Shaping a nanobody against an Alkalibacillus thioredoxin family protein

The starting design is a 118-residue nanobody that has no settled position on its target, a thioredoxin family protein from Alkalibacillus. Every structure here is a model, and whether a change strengthens, weakens or preserves binding is decided by computation, without measurement.

The target sequence: MSQTETLQSIEEVRAFVAENDHALLFISSQGCSVCSALWPRIQDELETYDNIALGYVDVDEVKEVSGEYLVFTAPITLVFQNQKEVMREDRFIRIEAFSEKMDLMLT

The starting nanobody: QVQLQESGGGLVQAGGSLRLSCAASGTIISYYDAGWYRQAPGKERELVAGIDVDGGTNYADSVKSRFTISRDNAKNTVYLQMNSLKPEDTAVYYCAATETGFGPSGYWGQGTQVTVSS

Computed backbone of the complex, before any changes:
């Protein structure tokens, strides 16, 4: 099963990406209804994998992520493989296409 | 290759205005989420304003109501109108753009200096 963390500092975000061969960052903001709807769907789609870590970040709490990861809007889903950003999706994410790409990456 | 070129920076007195331009080449800028960041000496780079592909905008609280981001598709350019400038707005301002999907995801301009004197 995938593991989920809430990350509360830029140091935690950097460590999270460094410590996992596959990492997903979900970047949310306060008051984002799309974020509240999308995050559970991302978790559900990846629930069965045990080789990816899922991290939740509130950009209003960890402002440094916007500059470090080029986050202009929320939600943003970032996927890292071996510390490199390999995929990025905004609020217009197509869940089926996303899931297919994740399955190819993780299996 | 996508290139972003900022212009319009300079020295201005507090209370004044500047308009920054970000001209894009090698792509159509309206296909990207785009925005303006700034970095003051000794501080982290921070988002100032963003504009998404459908025209939605957002702003840092510190600049809300004073700054306006816009896009002119005919000129392939993103703008930042900065009014009621304060000394704390002094920074290098960067234009940036991102695309979604697999592969390389972000582009930065070279930066333009804005200095607000008291």
């Amino acid at each position: 099963m995938s593991q989920t963390e809430t990350l509360q500092s830029i140091e935690e975000v950097r460590a999270f990406v460094a410590e996992n061969d596959h990492a997903l960052l979900f970047i949310s903001s306060q008051g984002c209804s799309v974020c509240s709807a999308l995050w559970p769907r991302i978790q559900d789609e990846l629930e069965t994998y045990d080789n990816i870590a899922l991290g939740y970040v509130d950009v209003d709490e960890v402002k440094e992520v916007s500059g470090e990861y080029l986050v202009f809007t929320a939600p943003i889903t970032l996927v890292f493989q071996n510390q490199k950003e390999v995929m990025r999706e905004d609020r217009f994410i197509r869940i089926e296409a996303f899931s297919e790409k994740m399955d190819l990456m993780l299996t | 290759q996508v290139q972003l070129q900022e212009s319009g920076g300079g020295l201005v007195q507090a209370g004044g205005s500047l308009r920054l331009s970000c001209a894009a080449s090698g792509t159509i800028i309206s296909y990207y989420d785009a925005g303006w960041y700034r970095q003051a000496p000794g501080k982290e780079r921070e988002l100032v304003a963003g504009i998404d592909v459908d025209g939605g905008t957002n702003y840092a609280d510190s600049v809300k109501s004073r700054f306006t981001i816009s896009r002119d598709n005919a000129k392939n350019t993103v703008y930042l109108q900065m009014n009621s400038l304060k000394p704390e707005d002094t920074a290098v301002y960067y234009c940036a753009a991102t695309e979604t999907g697999f592969g390389p995801s972000g582009y930065w301009g070279q930066g333009t200096q804005v200095t607000v004197s008291s």

Residues are numbered sequentially along each chain, with no antibody numbering scheme. Substitutions are always in the nanobody, and each candidate is built on and compared with the current lead, the best design so far.

The first candidate pairs Gly35Asn in CDR1 with Asn58His in CDR2, where neither original residue has a reliable contact. Would they disrupt binding? Yes, predicted binding falls. With no dependable pose before or after, contacts cannot explain why, and the starting design stays.

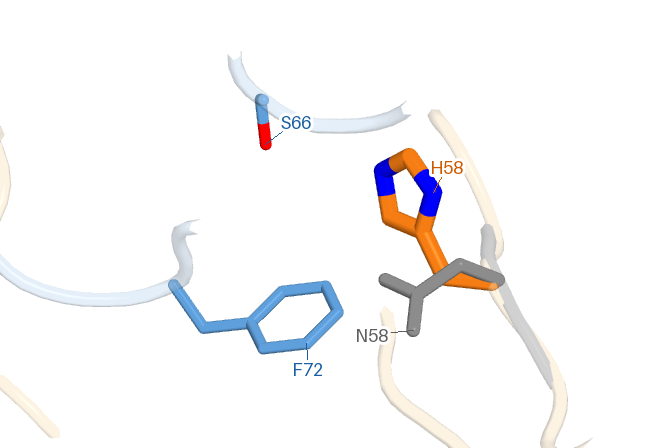
Asn58His near target Ser66 and Phe72, with the old binder overlaid on the new pose, the old side chain gray, the new one orange and target residues blue. Each close-up shows one of several predicted models, with close polar atoms joined by dashes; only those that persist from model to model count as bonds in the text.

Gly103Asn replaces a CDR3 glycine that also has no defined partner. Is predicted binding lower or higher? Much higher. The nanobody settles into place, and the backbone of Asn103 hydrogen-bonds to the backbone of Val86, in a strand of the target. Since that bond needs no side chain, the gain may come from replacing a very flexible residue with one that favors a suitable loop shape. This becomes the current lead.

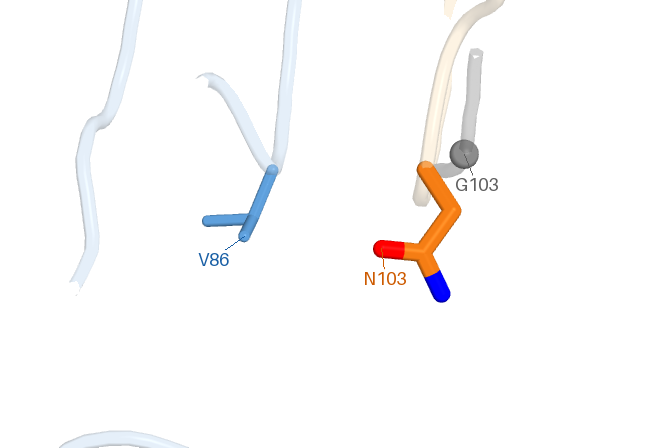
Gly103Asn beside target Val86.

Ala96Leu enlarges a residue at the base of CDR3 that rests against the target's Phe72. Is it an upgrade or a downgrade? A large predicted downgrade. The model no longer places the nanobody reliably. Leucine generally suits an aromatic neighbor, so the likely problem is lack of room.

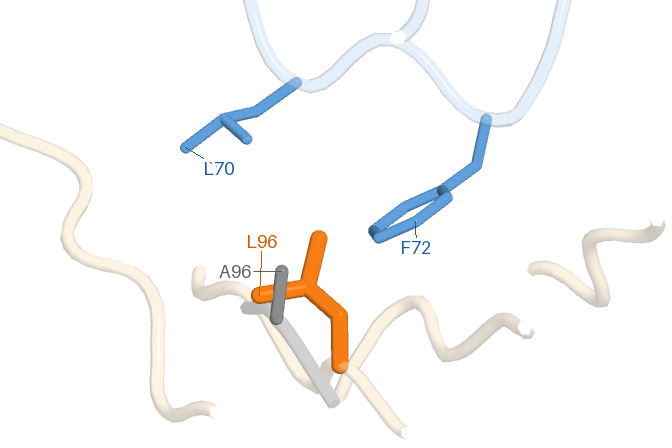
Ala96Leu with target Leu70 and Phe72.

Gly35Gln alters a CDR1 residue that grazes target Phe72, while Asp54Leu alters a CDR2 residue lying against target Phe92. Would the pair disrupt binding? Yes, severely, in the prediction, and no clear pose survives. Glutamine may crowd a spot where glycine fits, but the two effects cannot be separated.

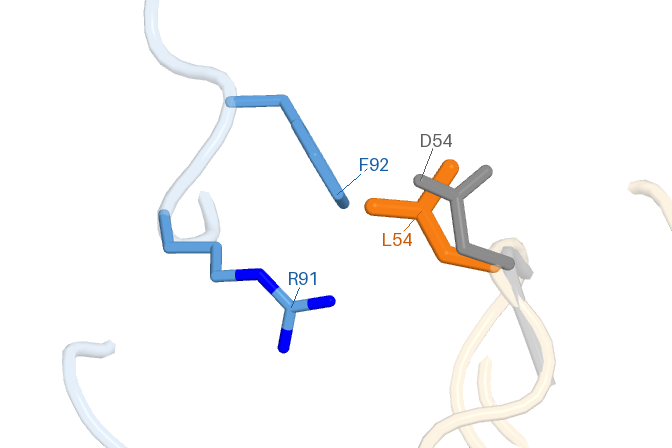
Asp54Leu near target Arg91 and Phe92, overlaid on the earlier pose.

The next candidate combines Gly35Phe with three CDR3 substitutions, Ala97Leu, Thr100Val and Tyr107Gln. In the current lead, Gly35 brushes target Phe72, Ala97 brushes target Leu70 and Phe72, Thr100 sits against target Asp90, and Tyr107 just reaches Leu70. Is binding expected to be lower or higher? Far lower, with the placement now uncertain. Added bulk near Phe72 is a plausible cause, though any of the four could contribute.

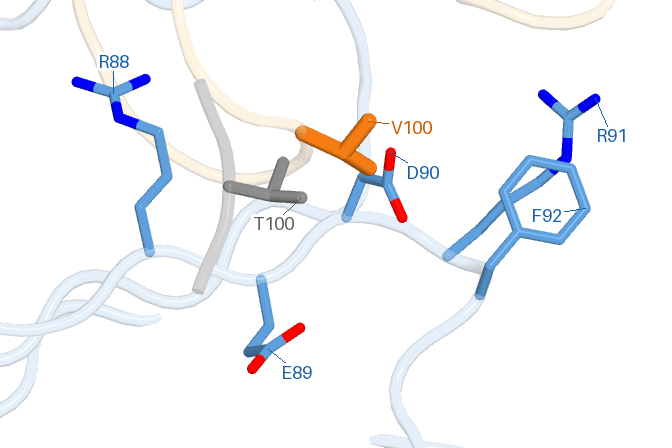
Thr100Val with target Arg88, Glu89, Asp90, Arg91 and Phe92, overlaid on the earlier pose.

Ala97Lys changes only the alanine at the edge of the target's Leu70 and Phe72. Upgrade or downgrade? A steep computed downgrade, with no trustworthy pose. A long, charged side chain probably fits poorly beside this hydrophobic patch, or disturbs the base of CDR3.

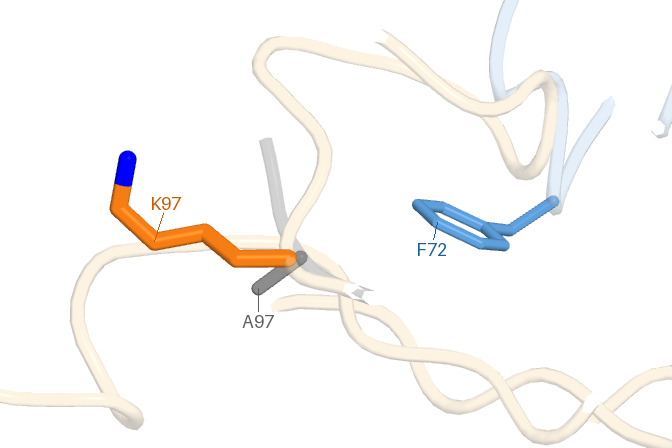
Ala97Lys near target Phe72, overlaid on the earlier pose.

Ala34Ile enlarges a CDR1 residue in faint contact with target Phe72. Would it disrupt binding? Yes, predicted binding weakens, although the pose holds. Ile34 makes the same faint contact, so the interface offers no explanation. Isoleucine may simply be a little large for this site within the nanobody.

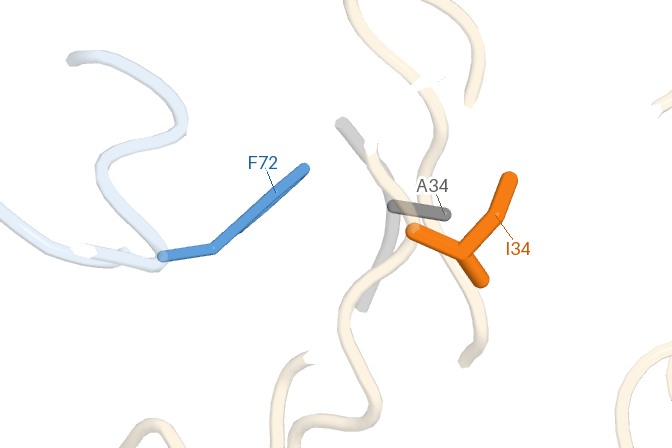
Ala34Ile beside target Phe72.

Pro104Asp removes a CDR3 proline that lies along the target strand from Glu85 through Val86 and Met87 to Arg88. Is modelled binding lower or higher? Much lower, and the nanobody loses its defined position. Proline likely both stiffens the loop and covers the strand. Aspartate is more flexible and could bring a negative charge near Glu85.

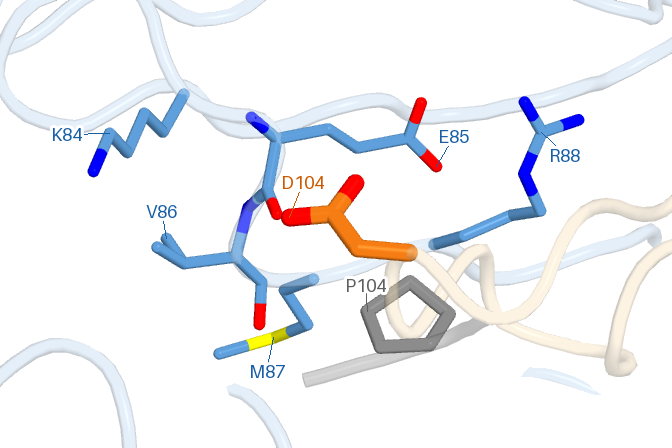
Pro104Asp with target Lys84, Glu85, Val86, Met87 and Arg88, overlaid on the earlier pose.

Tyr107Asp replaces a CDR3 aromatic that makes only glancing contact with target Leu70. Is this an upgrade or a downgrade? A major downgrade in the prediction, leaving the pose unresolved. So light a contact hardly accounts for that, and the tyrosine may instead help support the loop.

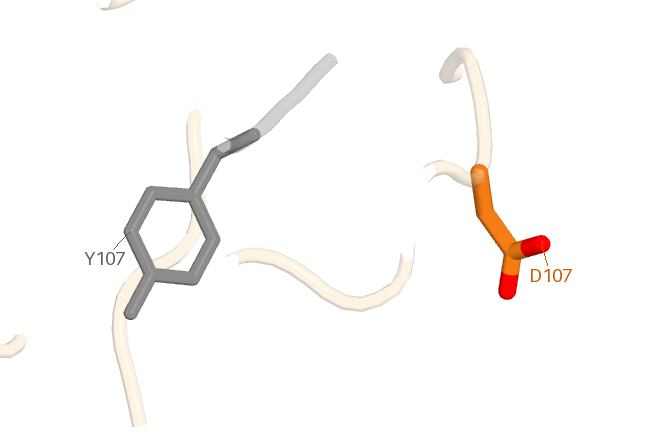
Tyr107Asp overlaid on the earlier pose, with no target residue close enough to draw.

Asn103Ile revisits the CDR3 residue whose backbone bonds to target Val86. Would it disrupt binding? Yes, computed binding drops. The backbone bond remains, but the nanobody's neighboring Phe102 no longer rests against target Lys101. Both asparagine and isoleucine give a pose that glycine did not, yet branched isoleucine may hold the loop in a less favorable shape.

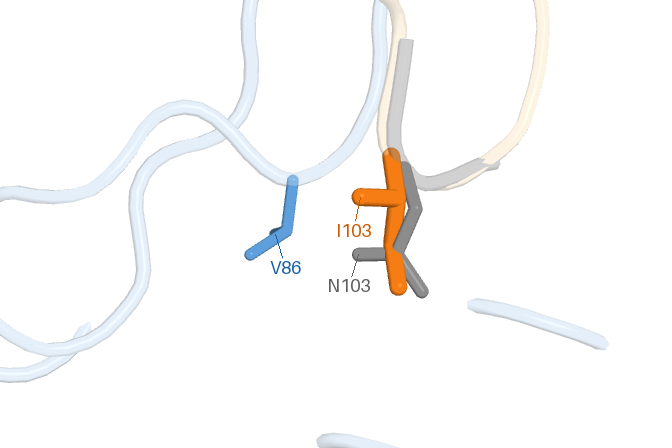
Asn103Ile beside target Val86.

Gly50Ser and Asp54Gly in CDR2 arrive together with Gly106Arg and Tyr107Trp in CDR3. Beforehand, Gly50 skims target Phe72, Asp54 leans on target Phe92, and Gly106 and Tyr107 lightly touch target Leu70. Is predicted binding lower or higher? Far lower, with no convincing placement. Three substitutions add bulk around the hydrophobic patch and the other removes a contacting side chain, so no single cause stands out.

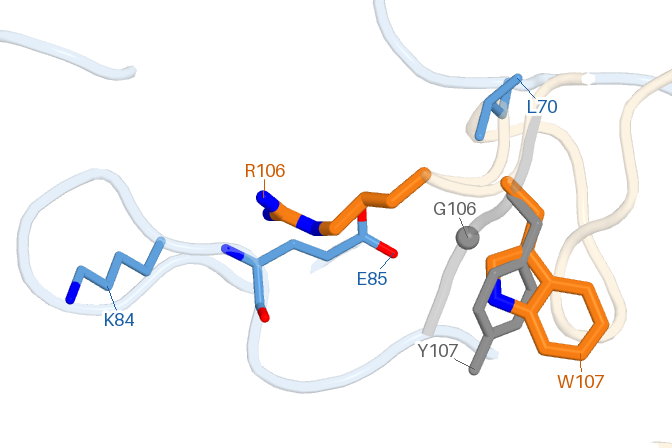
Gly106Arg and Tyr107Trp with target Leu70, Lys84 and Glu85, overlaid on the earlier pose.

Gly101Glu adds an acidic side chain to a CDR3 residue whose backbone hydrogen-bonds to that of target Arg88. Upgrade or downgrade? A large predicted downgrade. The bond persists, but the new carboxylate sits close to the target's Glu89, and the nanobody's Thr98 loses its packing against target Leu70. Repulsion between the acids is a likely reason, perhaps along with the loss of glycine's backbone freedom.

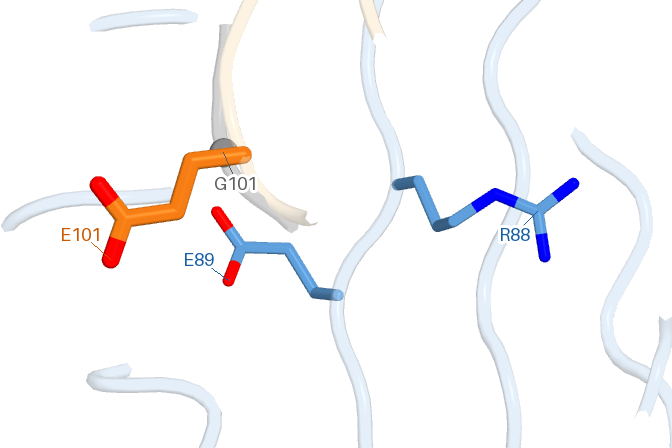
Gly101Glu with target Arg88 and Glu89.

Another candidate carries Gly35Ala, Asp54His, Asn58Ser and Gly101Asp. Gly35 grazes target Phe72 and Asp54 meets target Phe92, while Asn58 and Gly101 hydrogen-bond to the target backbone at Phe72 and Arg88, respectively. Would the set disrupt binding? Yes, heavily, according to the model, which finds no firm pose. An acid at 101 may again repel target Glu89, and serine may be too short to replace Asn58, but neither effect is isolated.

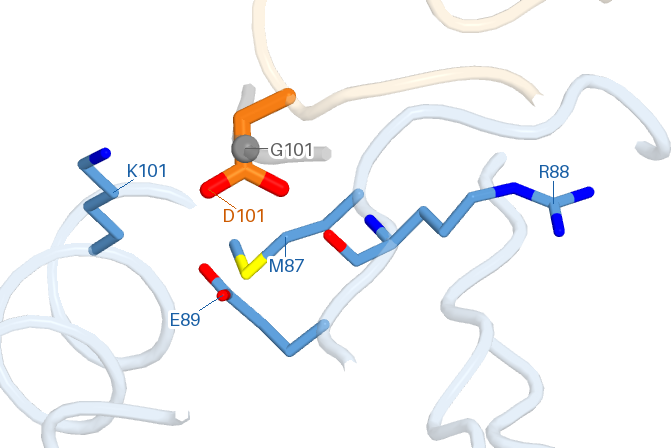
Gly101Asp with target Met87, Arg88, Glu89 and Lys101, overlaid on the earlier pose.

Thr100Gly strips away the CDR3 side chain that sits against target Asp90. Is binding expected to be lower or higher? Lower. Gly100 only brushes target Arg88, and packing is also lost between nanobody Thr98 and target Leu70, and between nanobody Phe102 and target Lys101. Losses on both sides suggest that threonine steadies the whole loop.

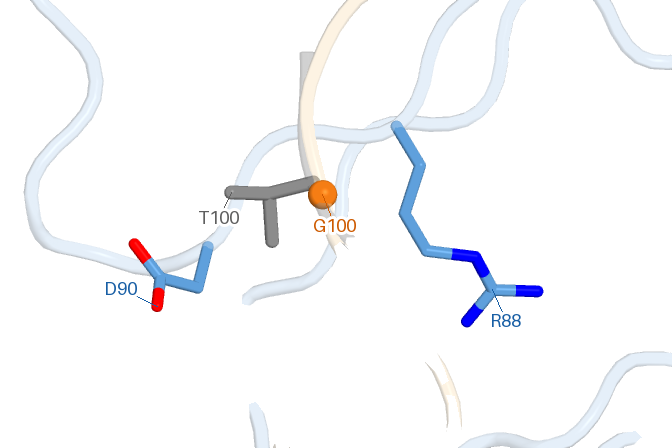
Thr100Gly with target Arg88 and Asp90.

Ala34Val in CDR1 comes with Asp54Tyr in CDR2, at positions that respectively graze target Phe72 and lie against target Phe92. Is the pair an upgrade or a downgrade? A predicted upgrade. Val34 keeps the light contact, while Tyr54 stays against Phe92 and adds a hydrogen bond to target Asp90. Elsewhere, nanobody Glu44 meets target Glu64, and nanobody Asp33 is no longer close to the like-charged Asp90. A ring with a hydroxyl seems well suited to an aromatic and an acidic neighbor, though valine may share the credit. Both substitutions enter the current lead.

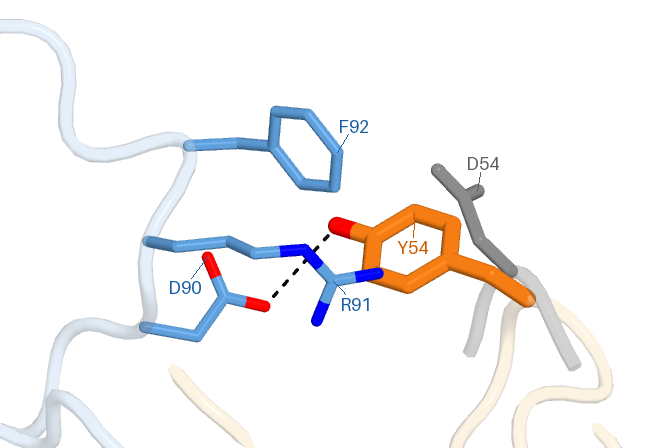
Asp54Tyr with target Asp90, Arg91 and Phe92.

Phe102Val shrinks a CDR3 residue that now only skims the target's Val86, Met87 and Lys101. Would it disrupt binding? No, it improves predicted binding. Val102 nestles against Lys101, suggesting that a smaller aliphatic side chain fits better here than a ring. The gain comes even though the Glu44 contact disappears and nanobody Asp33 returns to the vicinity of target Asp90. This is the new current lead.

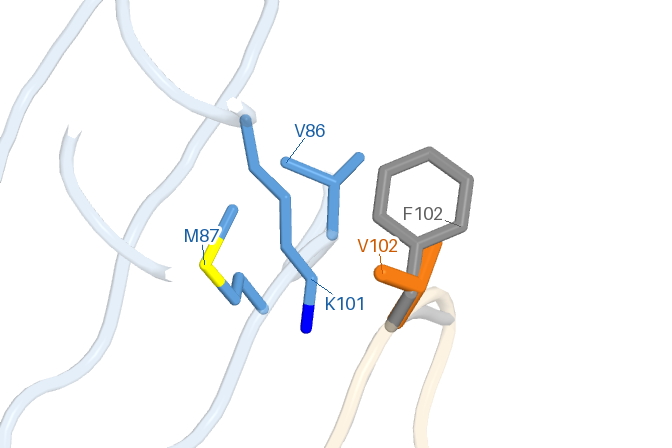
Phe102Val with target Val86, Met87 and Lys101.

Gly56Leu in CDR2 joins Thr98Ile, Glu99Arg and Val102Leu in CDR3. Gly56 has no consistent partner, Thr98 contacts target Leu70, Phe72 and Arg88, Glu99 just reaches Arg88, and Val102 rests on target Lys101. Is computed binding lower or higher? Higher. Leu56 now lies against target Thr73 and Arg91, Ile98 keeps threonine's partners, Arg99 still only brushes Arg88, and Leu102 shifts to target Met87.

In the nanobody's framework, Tyr37 gains packing with target Leu70 and Leu47 with target Ser66. Meanwhile, a Tyr37 hydrogen bond to Ser66 and the packing of Ala96 against target Phe72 are lost, and Asp33 again moves clear of target Asp90. Broader hydrophobic coverage probably explains the gain, but no one substitution can claim it. All four are kept.

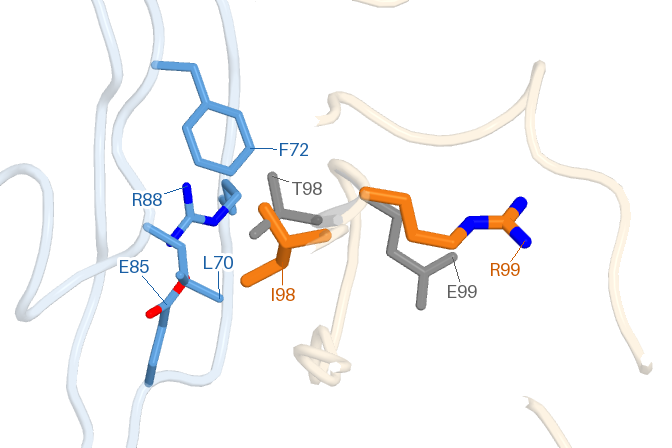
Thr98Ile and Glu99Arg with target Leu70, Phe72, Glu85 and Arg88.

That candidate is the best overall, with a confidently modelled interface and predicted binding far above the start. Relative to the starting design, it carries Ala34Val, Asp54Tyr, Gly56Leu, Thr98Ile, Glu99Arg, Phe102Leu and Gly103Asn.

The final nanobody: QVQLQESGGGLVQAGGSLRLSCAASGTIISYYDVGWYRQAPGKERELVAGIDVYGLTNYADSVKSRFTISRDNAKNTVYLQMNSLKPEDTAVYYCAAIRTGLNPSGYWGQGTQVTVSS

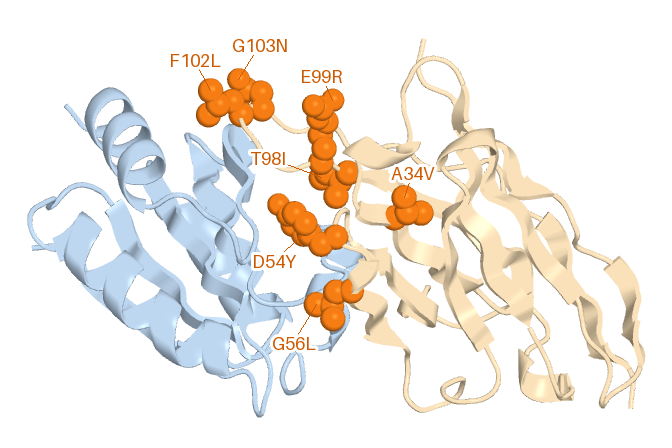
The final complex, with the target pale blue, the nanobody pale orange and side chains that differ from the start as orange spheres.

The predictions favor a binder that covers three neighboring parts of this target. Along the target strand from Glu85 to Glu89, they favor a well-shaped CDR3, with backbone hydrogen bonds from Gly101 to target Arg88 and from Asn103 to target Val86. Threonine at 100 and proline at 104 flank these bonds, with a medium aliphatic residue at 102.

Around target Leu70 and Phe72, the favored surface is largely hydrophobic, supplied by the nanobody's Tyr37, Leu47, Ile98 and Trp108, with Asp33 also against Phe72. Tyr37 and Asn58 add hydrogen bonds to the target backbone at Ser66 and Phe72, respectively. At the target's Arg91 and Phe92 loop, the best model uses Asp52 for a salt bridge to Arg91, Leu56 for packing beside it, and aromatic Tyr54 against Phe92.

The predictions disfavor acids at nanobody positions 101, 104 and 107, glycine at 100 or 103, and isoleucine at 34 or 103. They also favor keeping the alanines at 96 and 97 and, less certainly, the glycines at 35 and 50, which were only changed in combinations. Hydrophobic bulk appears to help only where there is room for it.